# An antibody Fv against a BLUF domain protein

The starting design was an antibody Fv modelled against a mostly helical, arginine-rich face of a BLUF domain-containing protein from Alphaproteobacteria. Every structure here was computed, and every binding outcome was inferred from those structures rather than measured.

Target: MLFRIIYSSRITRFLSRQELQELCHRASERNRRDNITGLFLCDGVRFLQAIEGEREVVEALMHRIGRDDRHTNISYAYRGFVTDREFPDWSMQEPFGPGDDPTIFVQKVGIDVQNVSNPHLQAQFIGFARLAASSKSRI

Starting design: VH: QITLKESGPTLVKPTQTLTLTCTFSGFSLSTPGVGVSWIRQPPGKALEWLADIFSFDSNLNNPSLKSRLTVTKDTSKNQVVLTMTNMDPVDTATYYCARTYYSGSRSLGLDIWGQGTLVTVSS VL: DIQMTQSPSSLSTSVGDRVTITCRASQDIGDDLAWYQQKPGKAPKLLIYAADNLQSGVASRFSGSGSGTDFTFTISSLQPEDVATYFCQQDYTKPPTFGQGTKLEIK

Modelled complex:
Amino acid sequence: MLFRIIYSSRITRFLSRQELQELCHRASERNRRDNITGLFLCDGVRFLQAIEGEREVVEALMHRIGRDDRHTNISYAYRGFVTDREFPDWSMQEPFGPGDDPTIFVQKVGIDVQNVSNPHLQAQFIGFARLAASSKSRI
Amino acid sequence: QITLKESGPTLVKPTQTLTLTCTFSGFSLSTPGVGVSWIRQPPGKALEWLADIFSFDSNLNNPSLKSRLTVTKDTSKNQVVLTMTNMDPVDTATYYCARTYYSGSRSLGLDIWGQGTLVTVSS
Amino acid sequence: DIQMTQSPSSLSTSVGDRVTITCRASQDIGDDLAWYQQKPGKAPKLLIYAADNLQSGVASRFSGSGSGTDFTFTISSLQPEDVATYFCQQDYTKPPTFGQGTKLEIK
Repeated sequence: MLFRIIYSSRITRFLSRQELQELCHRASERNRRDNITGLFLCDGVRFLQAIEGEREVVEALMHRIGRDDRHTNISYAYRGFVTDREFPDWSMQEPFGPGDDPTIFVQKVGIDVQNVSNPHLQAQFIGFARLAASSKSRI
Repeated sequence: QITLKESGPTLVKPTQTLTLTCTFSGFSLSTPGVGVSWIRQPPGKALEWLADIFSFDSNLNNPSLKSRLTVTKDTSKNQVVLTMTNMDPVDTATYYCARTYYSGSRSLGLDIWGQGTLVTVSS
Repeated sequence: DIQMTQSPSSLSTSVGDRVTITCRASQDIGDDLAWYQQKPGKAPKLLIYAADNLQSGVASRFSGSGSGTDFTFTISSLQPEDVATYFCQQDYTKPPTFGQGTKLEIK
């Protein structure tokens, strides 16, 4: 049996592009080694992540995520057993900055979830991306 | 000044339940990345980690003792409580609480320790 | 569980000497290793975190190095106040585990 956690959280401080790239690199290496798949989104204000794998491994990863001081107010959208993976690997979408076209973020997330069969999971990730794009365009 | 202090009984009979309280000051468990760990050290032996507790509601206990351990917190009182059931003479040790801290995913170690309390388990 | 094997178990040397203590993990732990000093009757004191980062307020004669499975703790010039037992600890995976310790004495 596979296990999935989907959570959202609020970022506690500014994270530079270099810091996010280092986070992505370290997470990707560890997750590949641990056979964790999923999708990690950051819009500069919030995190949204789905992680999938063997239960004990996913729960241990969630503990590491929970103790990370770069975010707070963790809220679970899903935590439970599943039959199949929805993601082929683990990947991350970086936030967009001032002057960037926020609709590109929505397009990238749409590609990331295009083969996701669970409609609630797909809608949650697309909704996160659309909300992030809408908030930035007002500034 | 950051301090932690362990309190509770120093003598416990076999099969009884041990309850230890860690009272700390100078930091809060509401702070992201900050936790309290329980560690014990039998006389003359290596340190053994027992449990962690953080602001995030995920308690991890040592798997070898998991059914015997409960850790709870009262963030408003700056207290963490360890409960350990079915005590045995092999559980005789000095029990410590310590602050643990993570910056991002990186462990910054157990940077501040209480003075420790010796708990003897004997008939 | 990850076993931490520390060497030597005891060491007796002279003030001013370079001291080297090693710690080997039973699997790759990256750099998630800490070093502690413990004097008799006292709680441990953190010296080094993340393999090679000196804790604030710790003397610069203490250092750490290594990654993966093999780690080294060094005192560049032993001082009388350094008589203690030294422990390594991994925090790569739960449970975090400690070495058995190295008892350091002065001749």

Binder residues carry H: or L: for the heavy or light chain, and target residues have no prefix. Numbering is sequential along each chain.

In CDR-H2, H:Phe54, H:Phe56 and H:Leu60 gathered around His63. CDR-H3 hydrogen-bonded to Arg67, Asp68 and Asp69, while the light chain met Arg30, Arg33 and Arg64.

## 1. H:Leu60→Thr

H:Leu60→Thr was predicted to bind far more weakly than the start. Leucine had rested against His63, and with threonine the complex could not be placed reliably. The shorter, more polar side chain probably covered the histidine ring poorly.

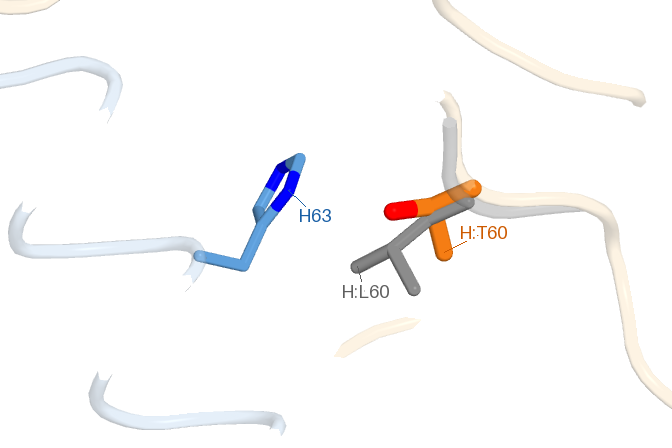
H:Leu60→Thr near His63, overlaid on the earlier pose, with the old side chain gray, the new one orange and target residues blue. The close-ups each come from a single predicted structure, whose polar contacts are dashed; only those that persist from model to model count as bonds in the text.

## 2. L:Asp32→Tyr

L:Asp32→Tyr, in CDR-L1, gave a much poorer predicted binder. The aspartate had no stable target contact and the variant had no dependable pose, so contacts did not explain the loss.

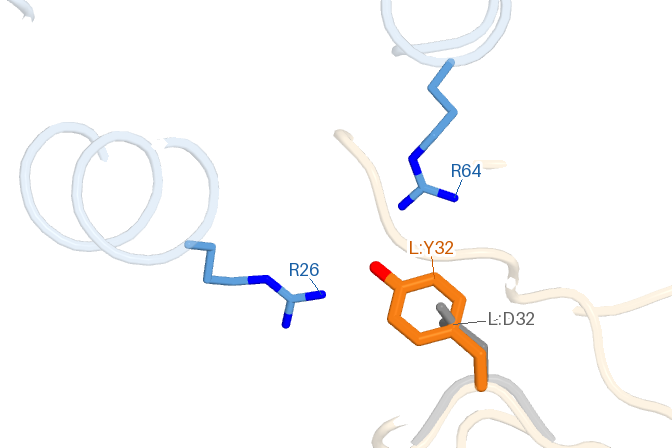
L:Asp32→Tyr on the earlier pose, with Arg26 and Arg64.

## 3. H:Gly33→Asp

With H:Gly33→Asp, predicted affinity was far lower. This CDR-H1 glycine had just grazed Arg67 and Asp69, and the variant's placement was uncertain. There may have been little room for a side chain, particularly an acid near Asp69.

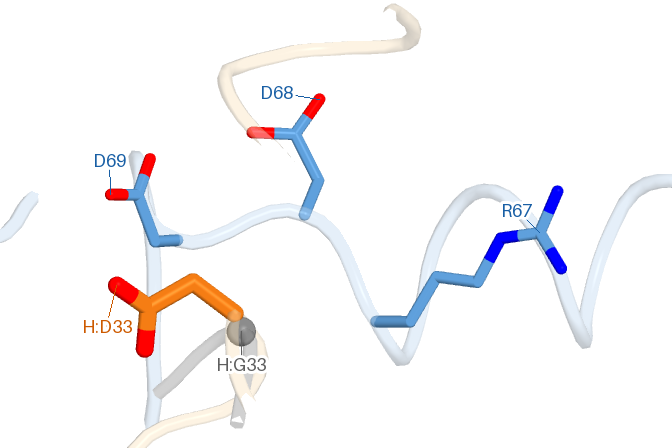
H:Gly33→Asp on the earlier pose, with Arg67, Asp68 and Asp69.

## 4. H:Leu60→Gln

H:Leu60→Gln was expected to hurt binding badly. No convincing pose replaced the one in which leucine lay against His63. Glutamine has ample reach, which suggested that leucine's nonpolar character or branched shape mattered.

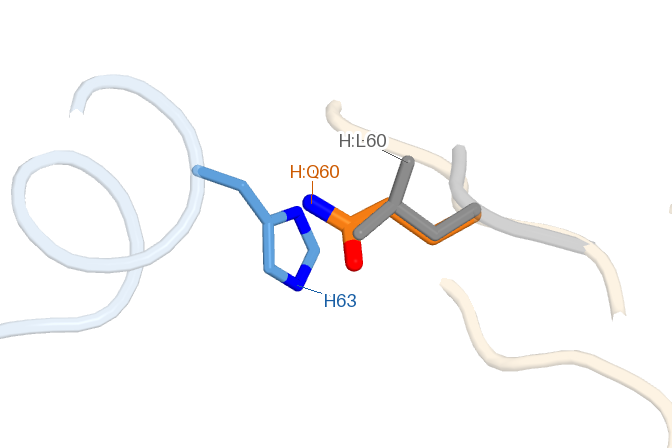
H:Leu60→Gln on the earlier pose, beside His63.

## 5. H:Pro32→Arg

H:Pro32→Arg left predicted affinity about the same and was not kept. This CDR-H1 proline had touched Asp69 and Thr72, whereas arginine touched only Asp69. Backbone hydrogen bonds appeared between H:Gly33 and Arg67 and between L:Asp28 and Arg33, while that between L:Tyr92 and Arg64 disappeared. Gains and losses may have balanced.

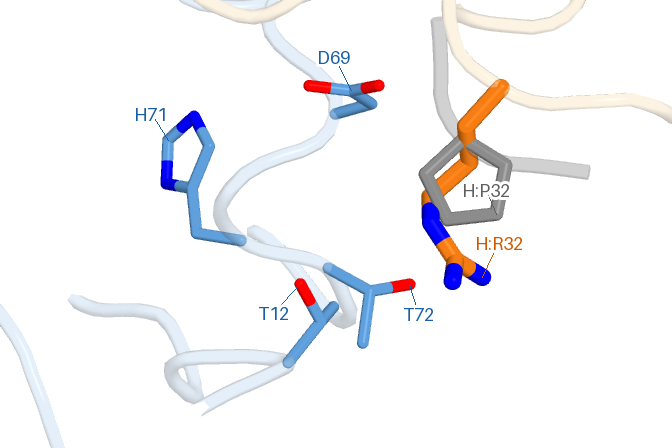
H:Pro32→Arg with Thr12, Asp69, His71 and Thr72.

## 6. L:Tyr92→Arg

The L:Tyr92→Arg variant was predicted to bind much worse. In CDR-L3, tyrosine had lain against Arg30, hydrogen-bonded to Arg33 and made backbone hydrogen bonds with Arg30 and Arg64. The variant lacked a reliable pose, plausibly because these arginines repelled the added positive charge.

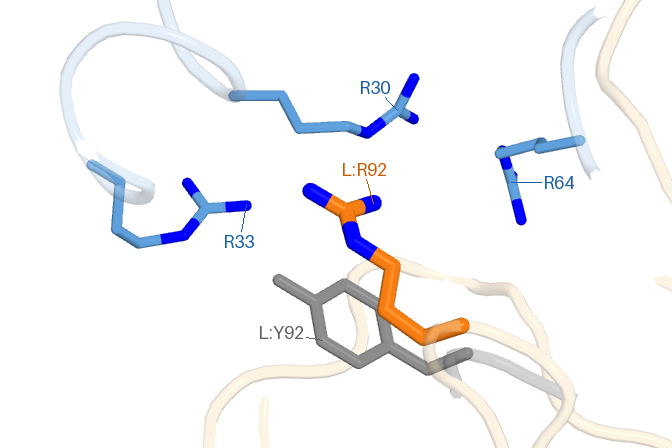
L:Tyr92→Arg with Arg30, Arg33 and Arg64.

## 7. L:Asp32→Ser

Predicted affinity was much lower for L:Asp32→Ser. Its pose was uncertain, and no lasting aspartate contact accounted for the drop. Since small serine and bulky tyrosine fared alike, the negative charge may have mattered through longer-range attraction to the basic surface.

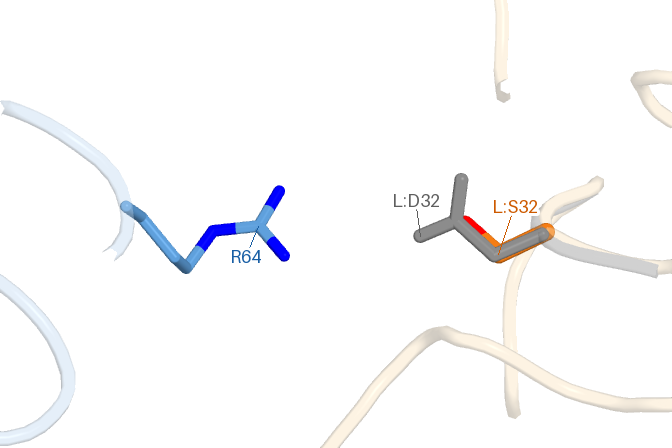
L:Asp32→Ser on the earlier pose, with Arg64.

## 8. H:Gly104→Ile

H:Gly104→Ile produced a far poorer predicted binder. This CDR-H3 glycine had made a backbone hydrogen bond with Asp69, but isoleucine left no trustworthy pose. A nonpolar, beta-branched residue may have suited neither the loop's shape nor its charged surroundings.

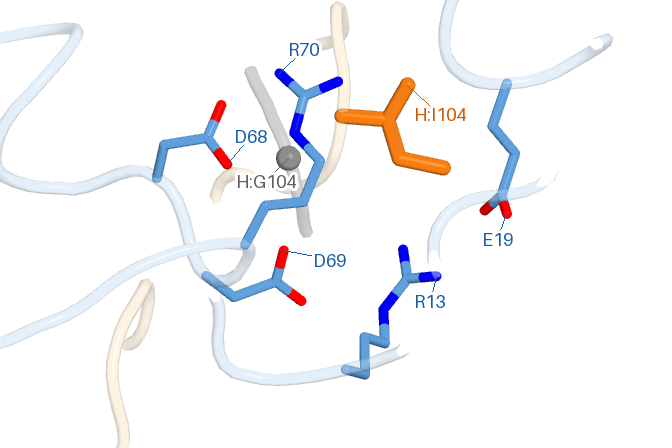
H:Gly104→Ile with Arg13, Glu19, Asp68, Asp69 and Arg70.

## 9. H:Arg106→Asp

H:Arg106→Asp was predicted to bind more tightly and replaced the start as the running best. The CDR-H3 arginine had held its positive charge close to Arg26, whereas aspartate formed a salt bridge with that residue. Turning repulsion into attraction was the likely benefit.

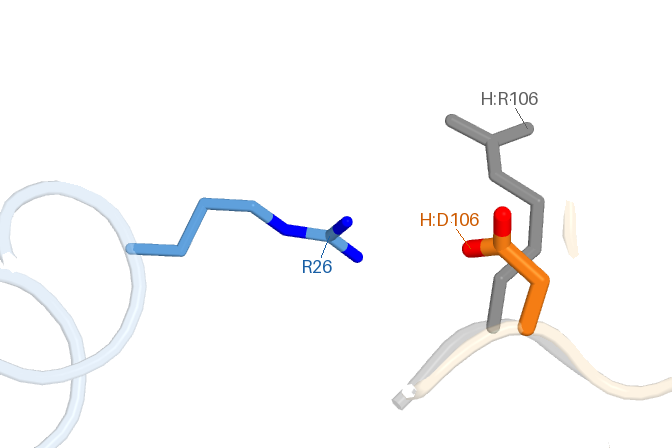
H:Arg106→Asp beside Arg26.

## 10. H:Leu60→Ser

On the new running best, H:Leu60→Ser was expected to hurt severely. Leucine had still packed against His63, while serine gave no credible pose. Like threonine and glutamine, it probably offered the ring too little nonpolar surface.

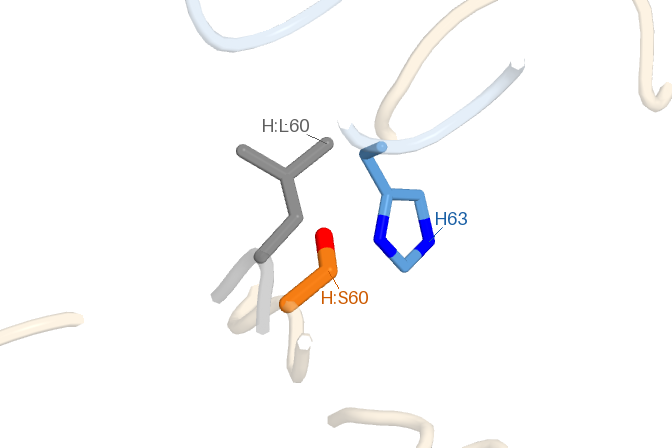
H:Leu60→Ser beside His63.

## 11. H:Asp52→Ser

With H:Asp52→Ser, the Fv was predicted to bind far more weakly. In the running best, this CDR-H2 aspartate hydrogen-bonded to His63, but the variant could not be positioned with confidence. Serine can also form hydrogen bonds, yet may have lacked the necessary reach or charge.

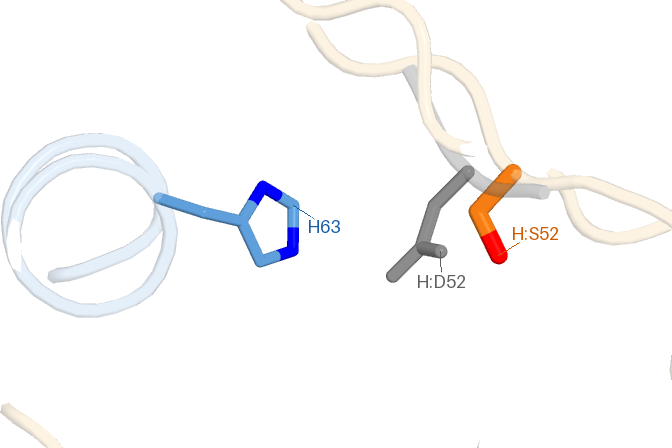
H:Asp52→Ser with His63.

## 12. H:Tyr101→Arg

H:Tyr101→Arg made a far better predicted binder and was carried forward with H:Asp106. The CDR-H3 tyrosine had only brushed Asp69 in the running best, and arginine made no persistent target contact, so contacts left the gain unexplained. Attraction toward Asp69 or an effect on loop shape was conceivable.

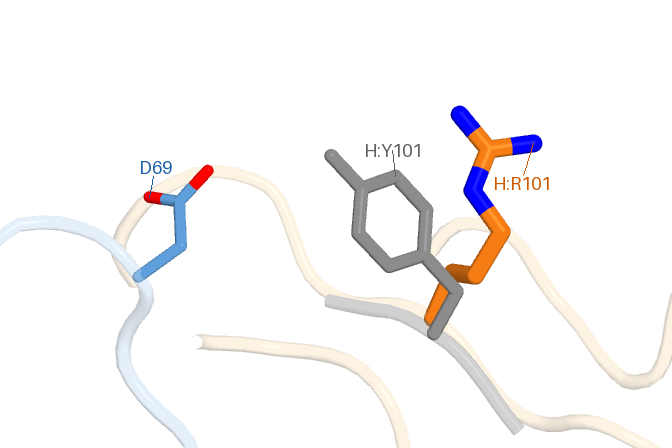
H:Tyr101→Arg with Asp69.

## 13. L:Lys94→Glu

Predicted affinity was higher with L:Lys94→Glu, which joined the running best. The CDR-L3 lysine had sat near the similarly charged Arg67. Glutamate formed salt bridges with Arg64 and Arg67, hydrogen-bonded to His63 and packed against His63 and Arg64. The charge reversal apparently let this position engage a helix that had repelled it.

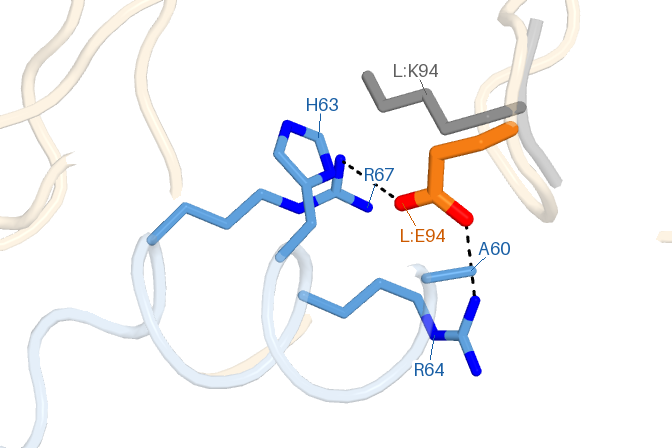
L:Lys94→Glu with Ala60, His63, Arg64 and Arg67.

## 14. H:Gly104→Lys

H:Gly104→Lys was predicted to bind about as well as the running best and was not adopted. Lysine kept the backbone hydrogen bond with Asp69, added a salt bridge to Glu19 and leaned on Arg70. The cost of desolvating and ordering it may have offset those additions. Glycine was thus not essential here, although isoleucine had been tried on a different background.

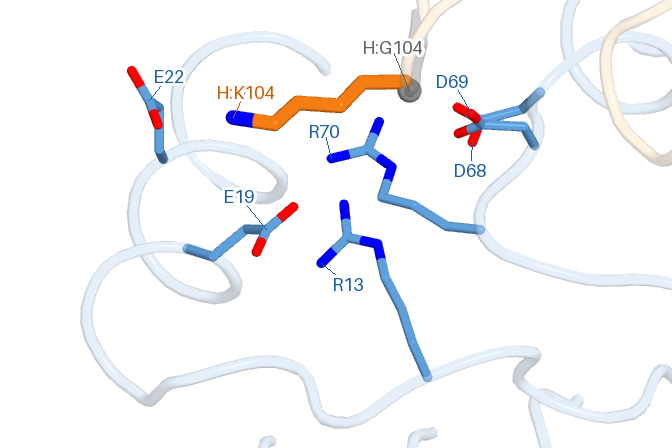
H:Gly104→Lys with Glu19, Asp69, Arg70 and neighbouring target residues.

## 15. H:Gly33→His

A much poorer predicted binder resulted from H:Gly33→His. Histidine packed against Asp69, which glycine had scarcely reached, and H:Ser58 gained hydrogen bonds with His63. However, H:Pro32 lost its packing against Thr12 and Asp69, and L:Asp91 lost its salt bridge with Arg67. Together with the aspartate variant, this suggested that added bulk here disturbed the surrounding interface.

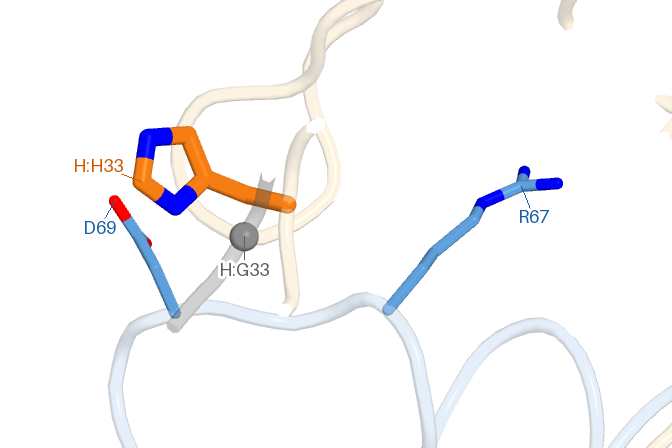
H:Gly33→His with Arg67 and Asp69.

## 16. L:Tyr92→Asp

Predicted affinity was essentially unchanged by L:Tyr92→Asp, so tyrosine stayed. Aspartate kept the backbone hydrogen bond with Arg30 but traded tyrosine's packing there, and its hydrogen bond to Arg33, for a salt bridge with Arg30. L:Thr93 also gained a hydrogen bond to Arg30. An acid apparently could compensate for the ring, as arginine on the starting design had not.

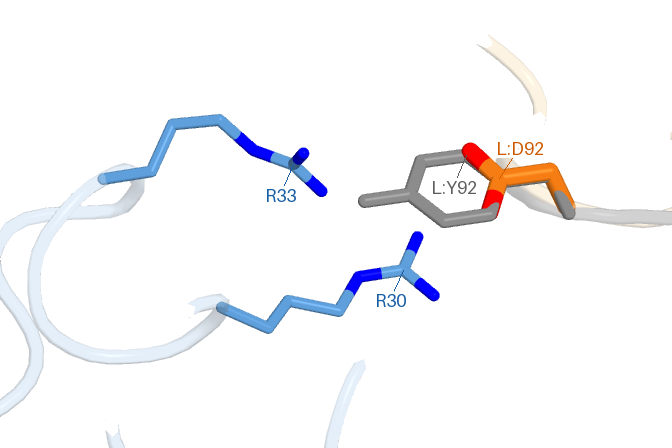
L:Tyr92→Asp with Arg30 and Arg33.

## The final design and what the target wants

The best design overall was variant 13, combining H:Tyr101→Arg, H:Arg106→Asp and L:Lys94→Glu. Its interface was confidently modelled, and it was predicted to bind far more tightly than the start.

Final design: VH: QITLKESGPTLVKPTQTLTLTCTFSGFSLSTPGVGVSWIRQPPGKALEWLADIFSFDSNLNNPSLKSRLTVTKDTSKNQVVLTMTNMDPVDTATYYCARTRYSGSDSLGLDIWGQGTLVTVSS VL: DIQMTQSPSSLSTSVGDRVTITCRASQDIGDDLAWYQQKPGKAPKLLIYAADNLQSGVASRFSGSGSGTDFTFTISSLQPEDVATYFCQQDYTEPPTFGQGTKLEIK

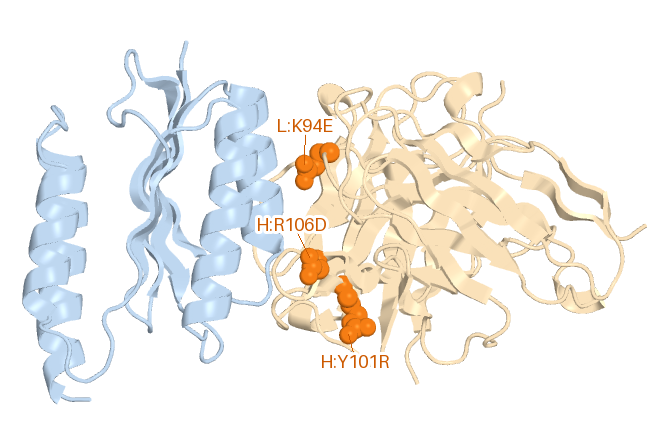
The final complex, with the target pale blue, the binder pale orange and the side chains changed from the start as orange spheres.

The predictions favored acids facing the target's arginines: H:Asp106 at Arg26, L:Glu94 at Arg64 and Arg67, and the untested L:Asp91 at Arg67. Around His63 they favored nonpolar H:Leu60 and hydrogen-bonding H:Asp52. The aromatic H:Phe54, H:Phe56 and H:Tyr102 supplied further packing but were never varied. Arginine at H:101 and aspartate at L:32 were strongly preferred despite lacking steady contacts.

There was some freedom: L:92 accepted tyrosine or aspartate, H:32 proline or arginine, and H:104 glycine or lysine. The predictions argued against positive charges beside the target's arginines at H:106, L:92 and L:94, polar replacements for H:Leu60, isoleucine at H:104, and added bulk at H:Gly33.